Mutating a nanobody against a Cetobacterium nitroreductase

The surface this nanobody is modelled to cover is made mostly of loops, with some helix and strand residues alongside them. It belongs to a nitroreductase family protein from Cetobacterium. Every structure and outcome described here is a computed prediction, and none has been tested in the laboratory.

Target sequence: MLNELLIKTRSHRTFDSTEIDIETLESLINAAHLGGSARNSQTLRYTLVSSQSLCHKIFPHTAWAGAIPWSPTLEEGPKAYILISTLKENLLSPITLGIDIGIACQNILLKATELGFGGCLIGAFNKLDVSKTLDLDMDTYNPQILVALGKPTDKVILTKGNIGNLKYHRDVEENVHYVPKLSLETLILKKF

Starting nanobody sequence: QVQLVESGGGLVQAGGSLRLSCAASGRTSGIFLMGWYRQAPGKQRELVAAISRGGGTNYGDFVKGRFTISRGNAKNTVYLQMNSLSVEDTAVYYCAAYVRVGGGGGGWDGEAEDYWGQGTQVTVSS

Modelled complex:
Amino acid sequence: MLNELLIKTRSHRTFDSTEIDIETLESLINAAHLGGSARNSQTLRYTLVSSQSLCHKIFPHTAWAGAIPWSPTLEEGPKAYILISTLKENLLSPITLGIDIGIACQNILLKATELGFGGCLIGAFNKLDVSKTLDLDMDTYNPQILVALGKPTDKVILTKGNIGNLKYHRDVEENVHYVPKLSLETLILKKF
Amino acid sequence: QVQLVESGGGLVQAGGSLRLSCAASGRTSGIFLMGWYRQAPGKQRELVAAISRGGGTNYGDFVKGRFTISRGNAKNTVYLQMNSLSVEDTAVYYCAAYVRVGGGGGGWDGEAEDYWGQGTQVTVSS
Repeated sequence: MLNELLIKTRSHRTFDSTEIDIETLESLINAAHLGGSARNSQTLRYTLVSSQSLCHKIFPHTAWAGAIPWSPTLEEGPKAYILISTLKENLLSPITLGIDIGIACQNILLKATELGFGGCLIGAFNKLDVSKTLDLDMDTYNPQILVALGKPTDKVILTKGNIGNLKYHRDVEENVHYVPKLSLETLILKKF
Repeated sequence: QVQLVESGGGLVQAGGSLRLSCAASGRTSGIFLMGWYRQAPGKQRELVAAISRGGGTNYGDFVKGRFTISRGNAKNTVYLQMNSLSVEDTAVYYCAAYVRVGGGGGGWDGEAEDYWGQGTQVTVSS
């Protein structure tokens, strides 16, 4: 059950035309909010984007798969976004804030996968333009990360990786993304 | 690091045209988006036009078809053709570039940093 969901939850970069309604996006935020936060501070704020016209305005401000010369087309692109922001008055360190964002993002992706969707976290986007497009009050909030969402059309296959050889590869023709993963033996330093 | 140098600003009569250019140098391979922003005295900086590495464009609502962003052959230079200028277009125009600074395509698609030019003054006289 949980292990199957963890296996299925991949970062997807092409999507079909299936749209995601606001109620579904709200359920993803509920999943994010059930995650822990530093000092129970709950400084994250969410902007939900289901409008296709807004998705089309956001897409040109994003970058995809930076280590290979490939990107989805507009038509293959996301059918929803969530912009995650923080309160400017938040006093969390960058590391602590990053942990809270990571927990929220993973819960969003897990829930989206359970519902038959998928997504990808995007840090490589134009924060100023996306925030203005979405009417974010940047005097109060700092934009942090986009979660791109849709019904996936690509496959993501995990392969065996080694330290020094972890570069991903995409077969553009078959629409398959290969991601090397280190073994548990490599990851576990000590067992007591 | 990326350095951005703007040129082409100046004084122009209302109804006239200007062409701004911006050249990027340094570690430019990670640039995925370049654009033009403007800031008039006492106002917030606002998007004029942006162009992605794939050629997609986005314009501020006030542009209304008067301005066109384009990319040079070397792809590290962007141009802003500004037509039908009015006094409201008077501002300092800044070039900006968004650069990928982290790995992408594995579990998530990276981080970005923004870089800004020094700005070029555009003044439209009535």

Residues are numbered sequentially along each chain, not by an antibody scheme, and CDR1, CDR2 and CDR3 are the binder's variable loops. Each design is made from, and compared with, the best so far, called the reference. The first reference is the starting nanobody, which cannot be placed on the target with confidence.

1. In our computational screen, W108Y with D109S is predicted to weaken binding. These CDR3 mutations shrink an aromatic side chain and remove a negative charge. Neither this design nor the reference has a reliable pose, so no contact can explain the loss, and both mutations are dropped.

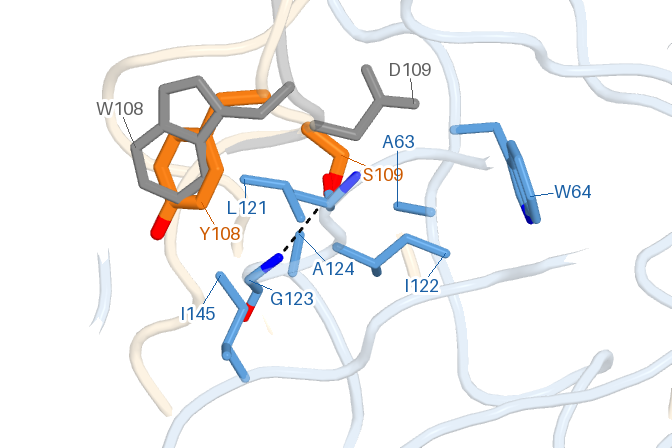
W108Y and D109S near target W64, L121 and I145, with old side chains in gray, new ones in orange and target residues in blue. Dashes in these pictures mark polar contacts in a single prediction; some don't hold up in repeat predictions, and the text doesn't count them.

2. Carrying G104H and G105Y, the binder is expected to bind the target less readily. Two rings enter a run of glycines in CDR3, adding bulk and restricting the backbone. The loop may need some of that freedom, but the pose remains too uncertain to tell. The glycines stay.

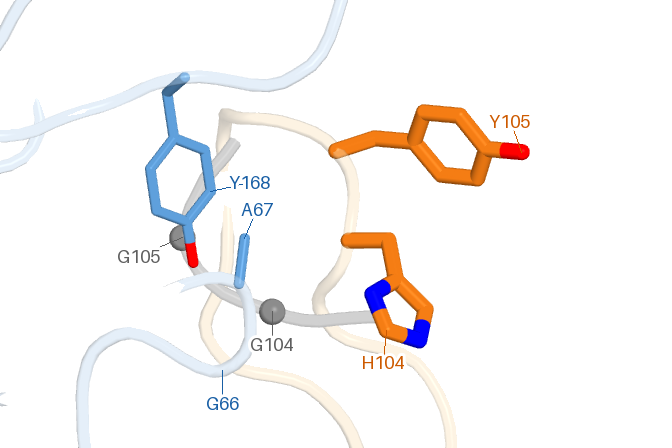
G104H and G105Y with target G66, A67 and Y168, the old binder laid onto the new pose.

3. With R100T and D109W, the modelled hold of the binder on the target loosens. CDR3 gives up a positive and a negative charge for a small polar side chain and a large aromatic one. There are still no trustworthy contacts to interpret, and the pair is discarded.

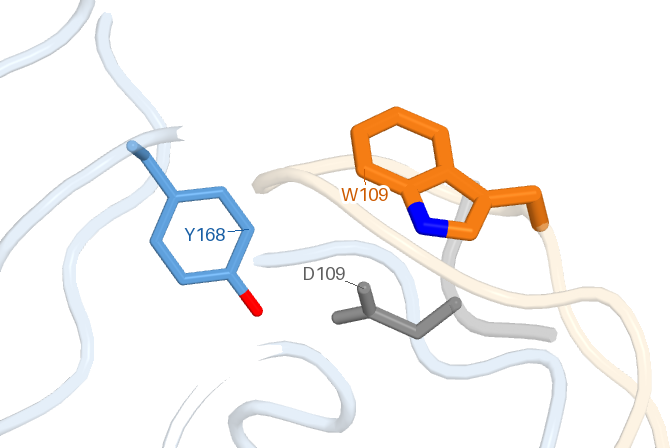
D109W with target Y168, the old binder superimposed on the new pose.

4. G107S makes predicted binding about the same. Serine adds a small hydroxyl-bearing side chain at the end of the CDR3 glycine run, and the binder's position stays unresolved. The starting sequence remains the reference.

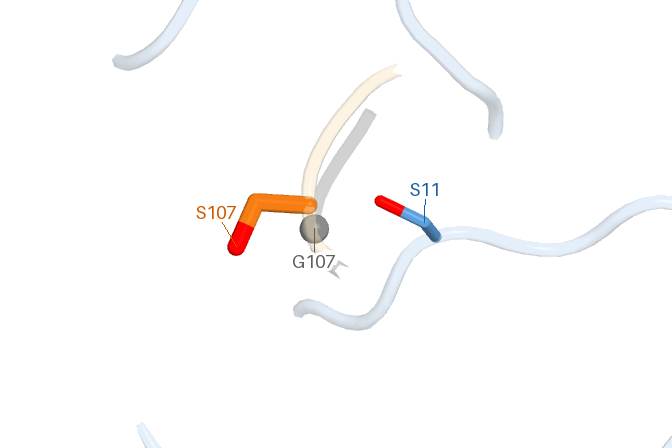
G107S with target S11.

5. Once F32H and G110Y are introduced, binding is expected to decrease relative to the reference. The first puts a smaller, more polar ring in CDR1, and the second puts a large ring where CDR3 had no side chain. Without a dependable pose, the contacts offer no explanation. Neither mutation is kept.

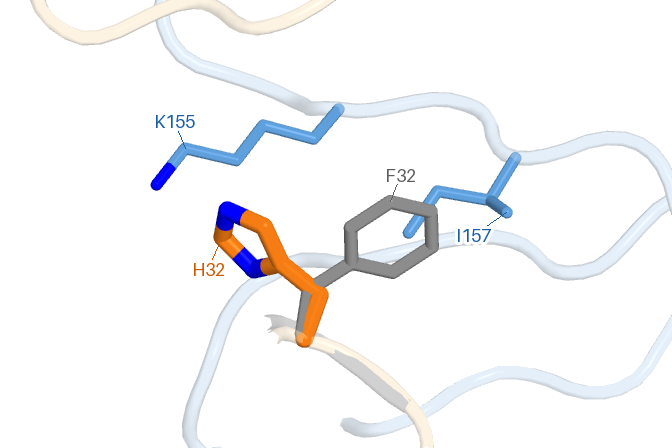
F32H with target K155 and I157, the old binder laid onto the new pose.

6. One would expect the D109E design, compared with the reference, to bind the target more tightly. A well-defined pose now appears. In CDR3, E109 forms a salt bridge with target R13, rests against target W64 and I122, and hydrogen bonds to the backbone of target A65. Its own backbone pairs with that of target L121, G123 and A124. Glutamate carries the same charge as aspartate on a chain one carbon longer, and that reach plausibly helps seat the loop in this design, which becomes the reference.

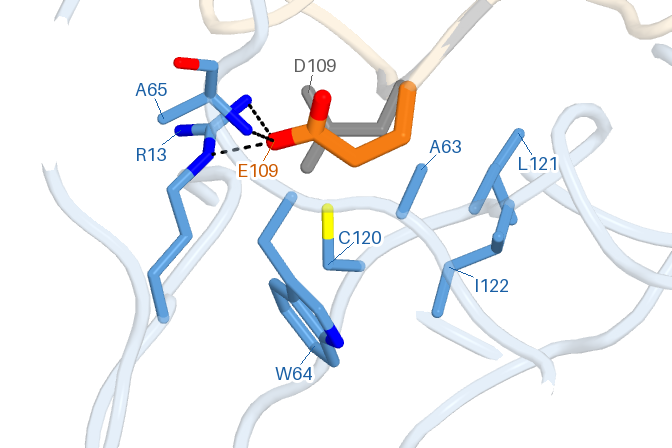
D109E with target R13, W64, A65, L121 and I122.

7. In the screen, A112Y is predicted to weaken binding. The methyl group of A112, in CDR3, lies against target A124, whereas the tyrosine design has no reliable pose. A spot so close to the target loop probably lacks room for a ring. Alanine is retained.

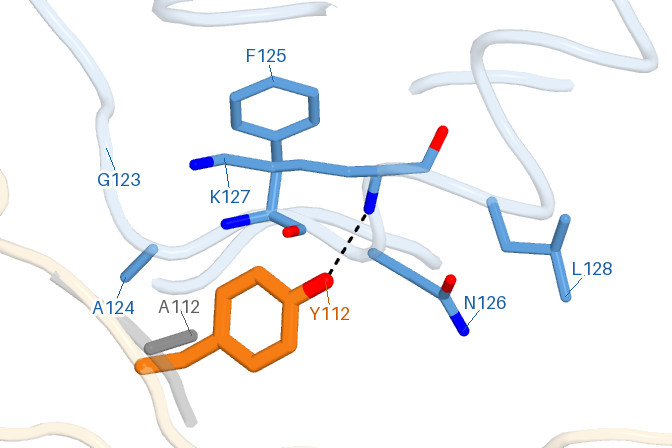
A112Y beside the target stretch from G123 to L128.

8. Given F32I, the binder is predicted to bind the target far less readily. F32 in CDR1 nestles against target T62, A63, A124 and F125, bridging separate loop segments. With isoleucine, the binder can no longer be placed confidently. Both side chains are hydrophobic, so the large loss suggests that this patch favors a broad, flat ring over a branched aliphatic group. F32 stays.

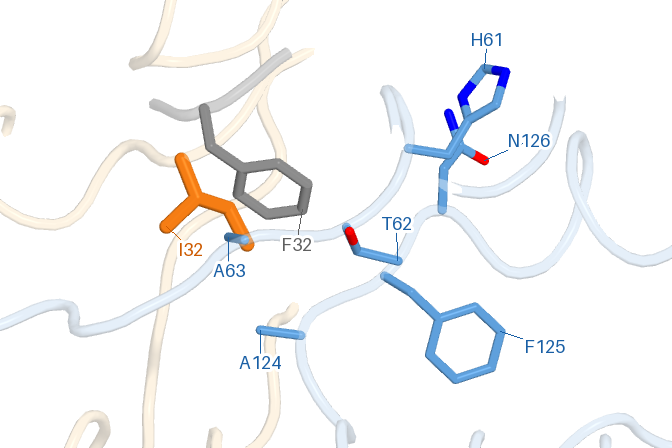
F32I with target H61, T62, A63, A124, F125 and N126.

9. With L33W and G110A, the binder's computed hold on the target loosens. In the reference, L33 of CDR1 touches target H61 and N126, while G110 of CDR3 makes backbone hydrogen bonds with target G123 and A124. Both mutations add bulk at close contacts, and the pose becomes uncertain. Crowding is a possible cause, but it cannot be assigned to either position. Both are set aside.

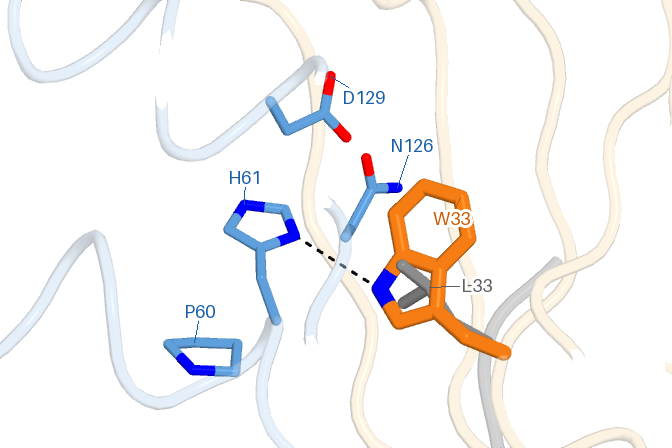
L33W with target P60, H61, N126 and D129.

10. S52I together with R100Y makes predicted binding weaker. S52 in CDR2 only grazes target P60, while R100 in CDR3 lies along target A63 and G66 and hydrogen bonds to the A63 backbone. The new design has no dependable pose. A rigid tyrosine may be unable to copy arginine's flexible reach, though the bulkier isoleucine could also be responsible. The reference is unchanged.

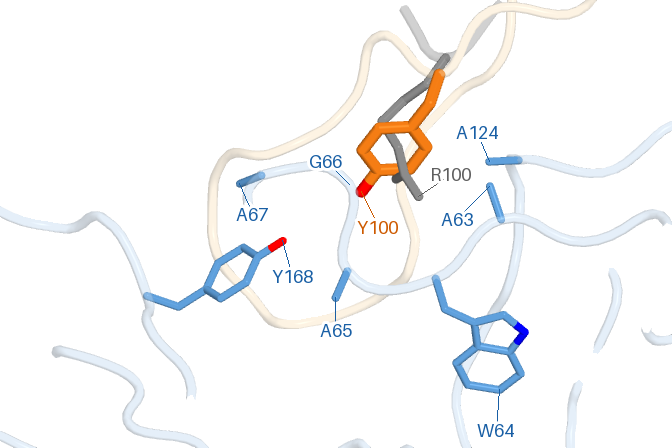
R100Y with target A63, G66, A124 and Y168.

11. Once G110M is introduced, binding is expected to fall far below that of the reference. The backbone of binder G110 pairs with that of target G123 and A124, and with methionine the pose is no longer well defined. Such pairing brings two chains very close, which probably leaves little space for a long side chain. Glycine is kept.

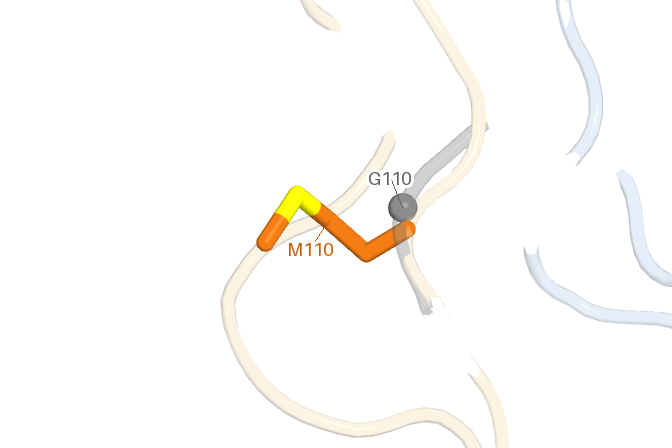
G110M, with no target residue near enough to be drawn.

12. One would expect the design with N58D and W108Y to bind the target far more tightly than the reference. In CDR2, N58 touches and hydrogen bonds to target H61. D58, almost identical in shape, keeps those interactions and adds a salt bridge to target K57. In CDR3, W108 lies against target L121 and I145, while the smaller Y108 retains only L121. The new charge pair is an attractive explanation, but neither mutation is tested alone. W108Y also appears in design 1, where it fares worse with a different partner and background. Both mutations join E109 in the new reference.

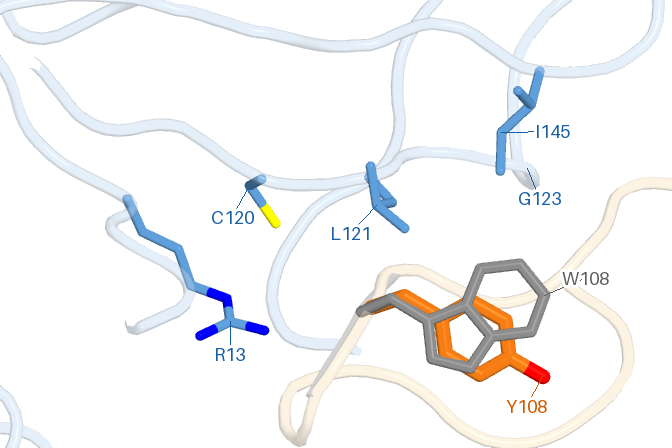
W108Y with target R13, C120, L121, G123 and I145.

13. In the screen, G56A with E109D is predicted to strengthen binding. G56 in CDR2 merely brushes target P60, whereas the methyl group of A56 settles against target F59 and P60. Position 109 returns to its starting aspartate and has no steady target contact, giving up the salt bridge to target R13 along with the rest. Elsewhere, binder Y59 gains a backbone hydrogen bond to target K57, binder R100 meets target A124, and binder A112 meets target F125. Binder F32 loses target A124, and binder G105 loses its backbone hydrogen bonds to target R13 and H177. Better packing may outweigh these losses, though the two mutations cannot be separated. This design becomes the reference.

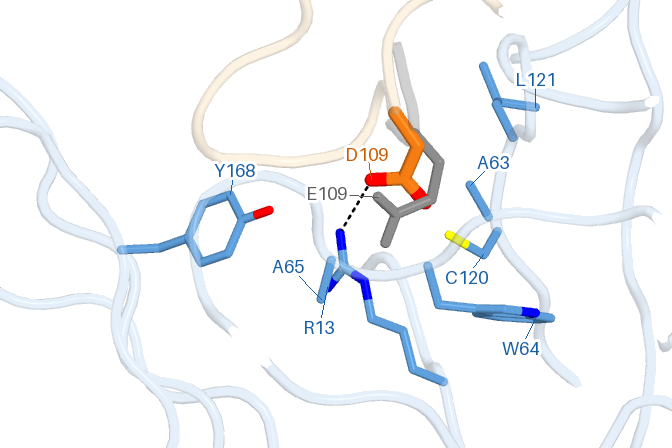
E109D with target R13, W64, A65, L121 and Y168.

14. Bearing A56F, the binder is expected to bind the target less readily. The ring keeps alanine's contacts with target F59 and P60 and extends to target T73 and L74. Binder F32 regains target A124 and binder D109 reaches target W64 and the A65 backbone, while binder A112 loses target F125. These contacts do not readily explain the decline, a reminder that touching more of the target need not mean fitting it better. A56 stays.

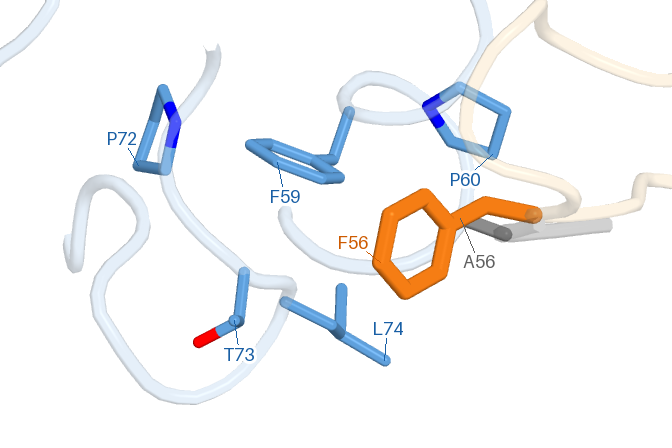
A56F with target F59, P60, P72, T73 and L74.

15. With T57I, the modelled hold of the binder on the target is essentially unchanged. Threonine and isoleucine at this CDR2 position both just skim target P60, so the extra hydrophobic surface probably has little to bury itself against. The reference keeps threonine.

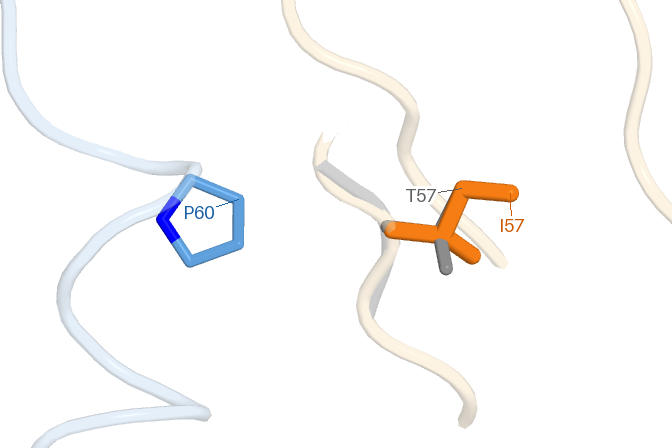
T57I with target P60.

16. Y98D combined with G105R makes predicted binding far weaker. Both lie in CDR3. D98 still touches and hydrogen bonds to target N126, as Y98 does, and R105 grazes target L166 and Y168 where glycine grazes only Y168. Binder Y37, in the framework, loses its hydrogen bond to target N126, binder A112 loses target F125, and binder F32 regains target A124. These modest shifts hardly account for so large a drop. Partly burying a charge in place of a ring may be costly, as may an arginine in the flexible glycine run. Both are rejected.

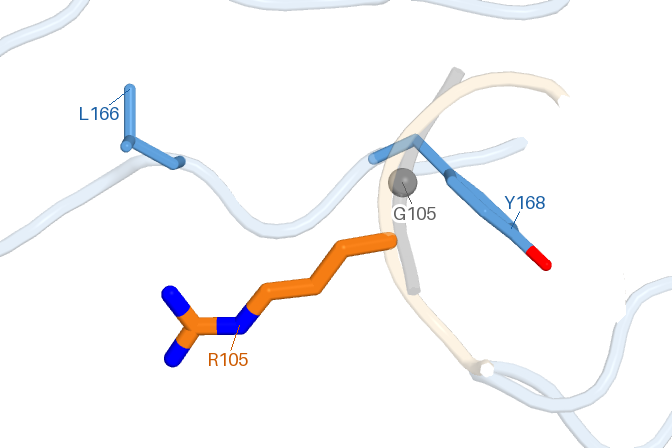
G105R with target L166 and Y168.

17. Once F32W is introduced, binding is expected to stay about level with the reference. In CDR1, tryptophan covers the same target residues as phenylalanine, namely H61, T62, A63 and F125, although binder A112 loses its contact with target F125. Taken with F32I, this suggests that a hydrophobic aromatic face matters here and that enlarging it adds nothing. F32 is retained.

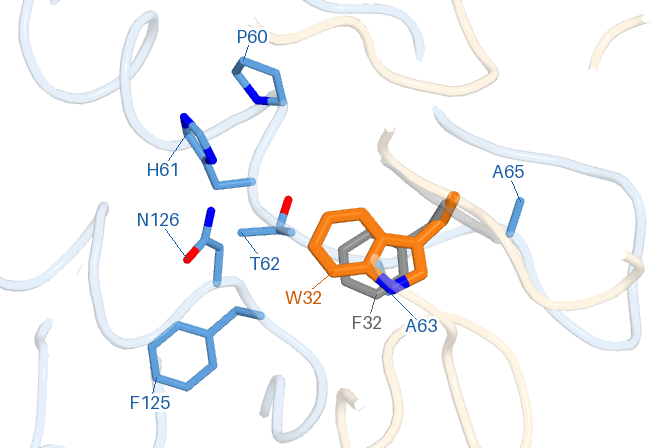
F32W with target H61, T62, A63 and F125.

18. One would expect the design with G104V and G110S to bind the target about as tightly as the reference. In CDR3, position 104 trades a glancing contact with target Y168 for equally light ones with target G66 and A67. Binder S110 preserves the backbone hydrogen bond with target A124. In this setting, then, a small side chain seems acceptable at 110. Neither mutation is carried forward.

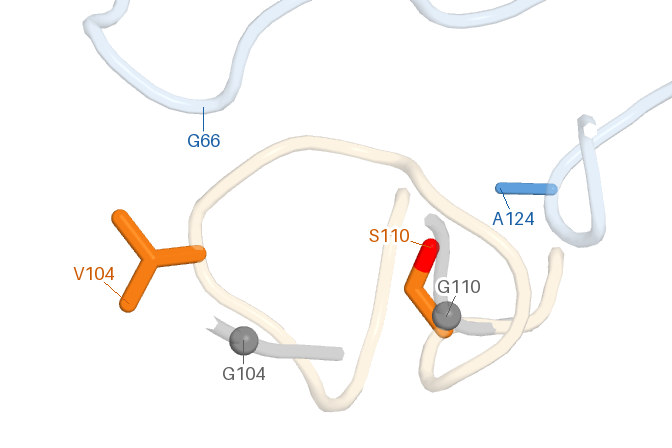
G104V and G110S with target G66 and A124, the old binder laid onto the new pose.

The best overall is design 13, which has a confidently modelled interface and is predicted to bind far better than the starting nanobody. It differs from the start by G56A, N58D and W108Y, position 109 having gone to glutamate and back.

Final nanobody sequence: QVQLVESGGGLVQAGGSLRLSCAASGRTSGIFLMGWYRQAPGKQRELVAAISRGGATDYGDFVKGRFTISRGNAKNTVYLQMNSLSVEDTAVYYCAAYVRVGGGGGGYDGEAEDYWGQGTQVTVSS

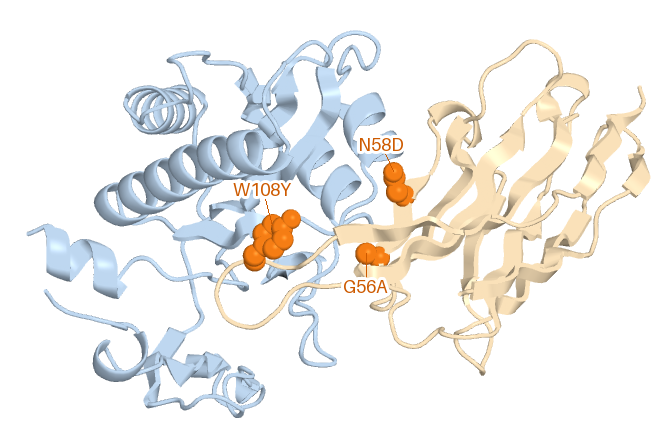
The whole final complex, with the target in pale blue, the binder in pale orange and the side chains changed by G56A, N58D and W108Y as orange spheres.

The predictions favor a binder that spans the target loops around P60 to A63 and A124 to N126. Between them, binder position 32 calls for a hydrophobic aromatic ring, phenylalanine or tryptophan, with L33 beside it against target H61 and N126. In CDR2, the favored combination is a small nonpolar residue at 56, against target F59 and P60, and an aspartate at 58, facing target K57 and H61, although each is introduced alongside another mutation.

In CDR3, the favored design places Y98 on target N126, R100 along target A63, G66 and A124, and Y108 on target L121. Small residues at binder 110 and 112 appear to let the loop approach target A124 closely. Glutamate at binder 109 helps in the starting background, but the best design does without its salt bridge. The framework also takes part through positions left unmutated: Y37 hydrogen bonds to target N126 and D129, L47 rests on target D129, and R45 makes a backbone hydrogen bond to target K132.

The predictions disfavor isoleucine at binder 32 and bulky side chains at 56, 110 and 112. Paired mutations also counsel caution in replacing L33, Y98, R100 or G105, while the changes tried at the lightly touching positions 57 and 104 bring no gain. On this surface, modest changes that match local shape and charge fare better in the predictions than added bulk.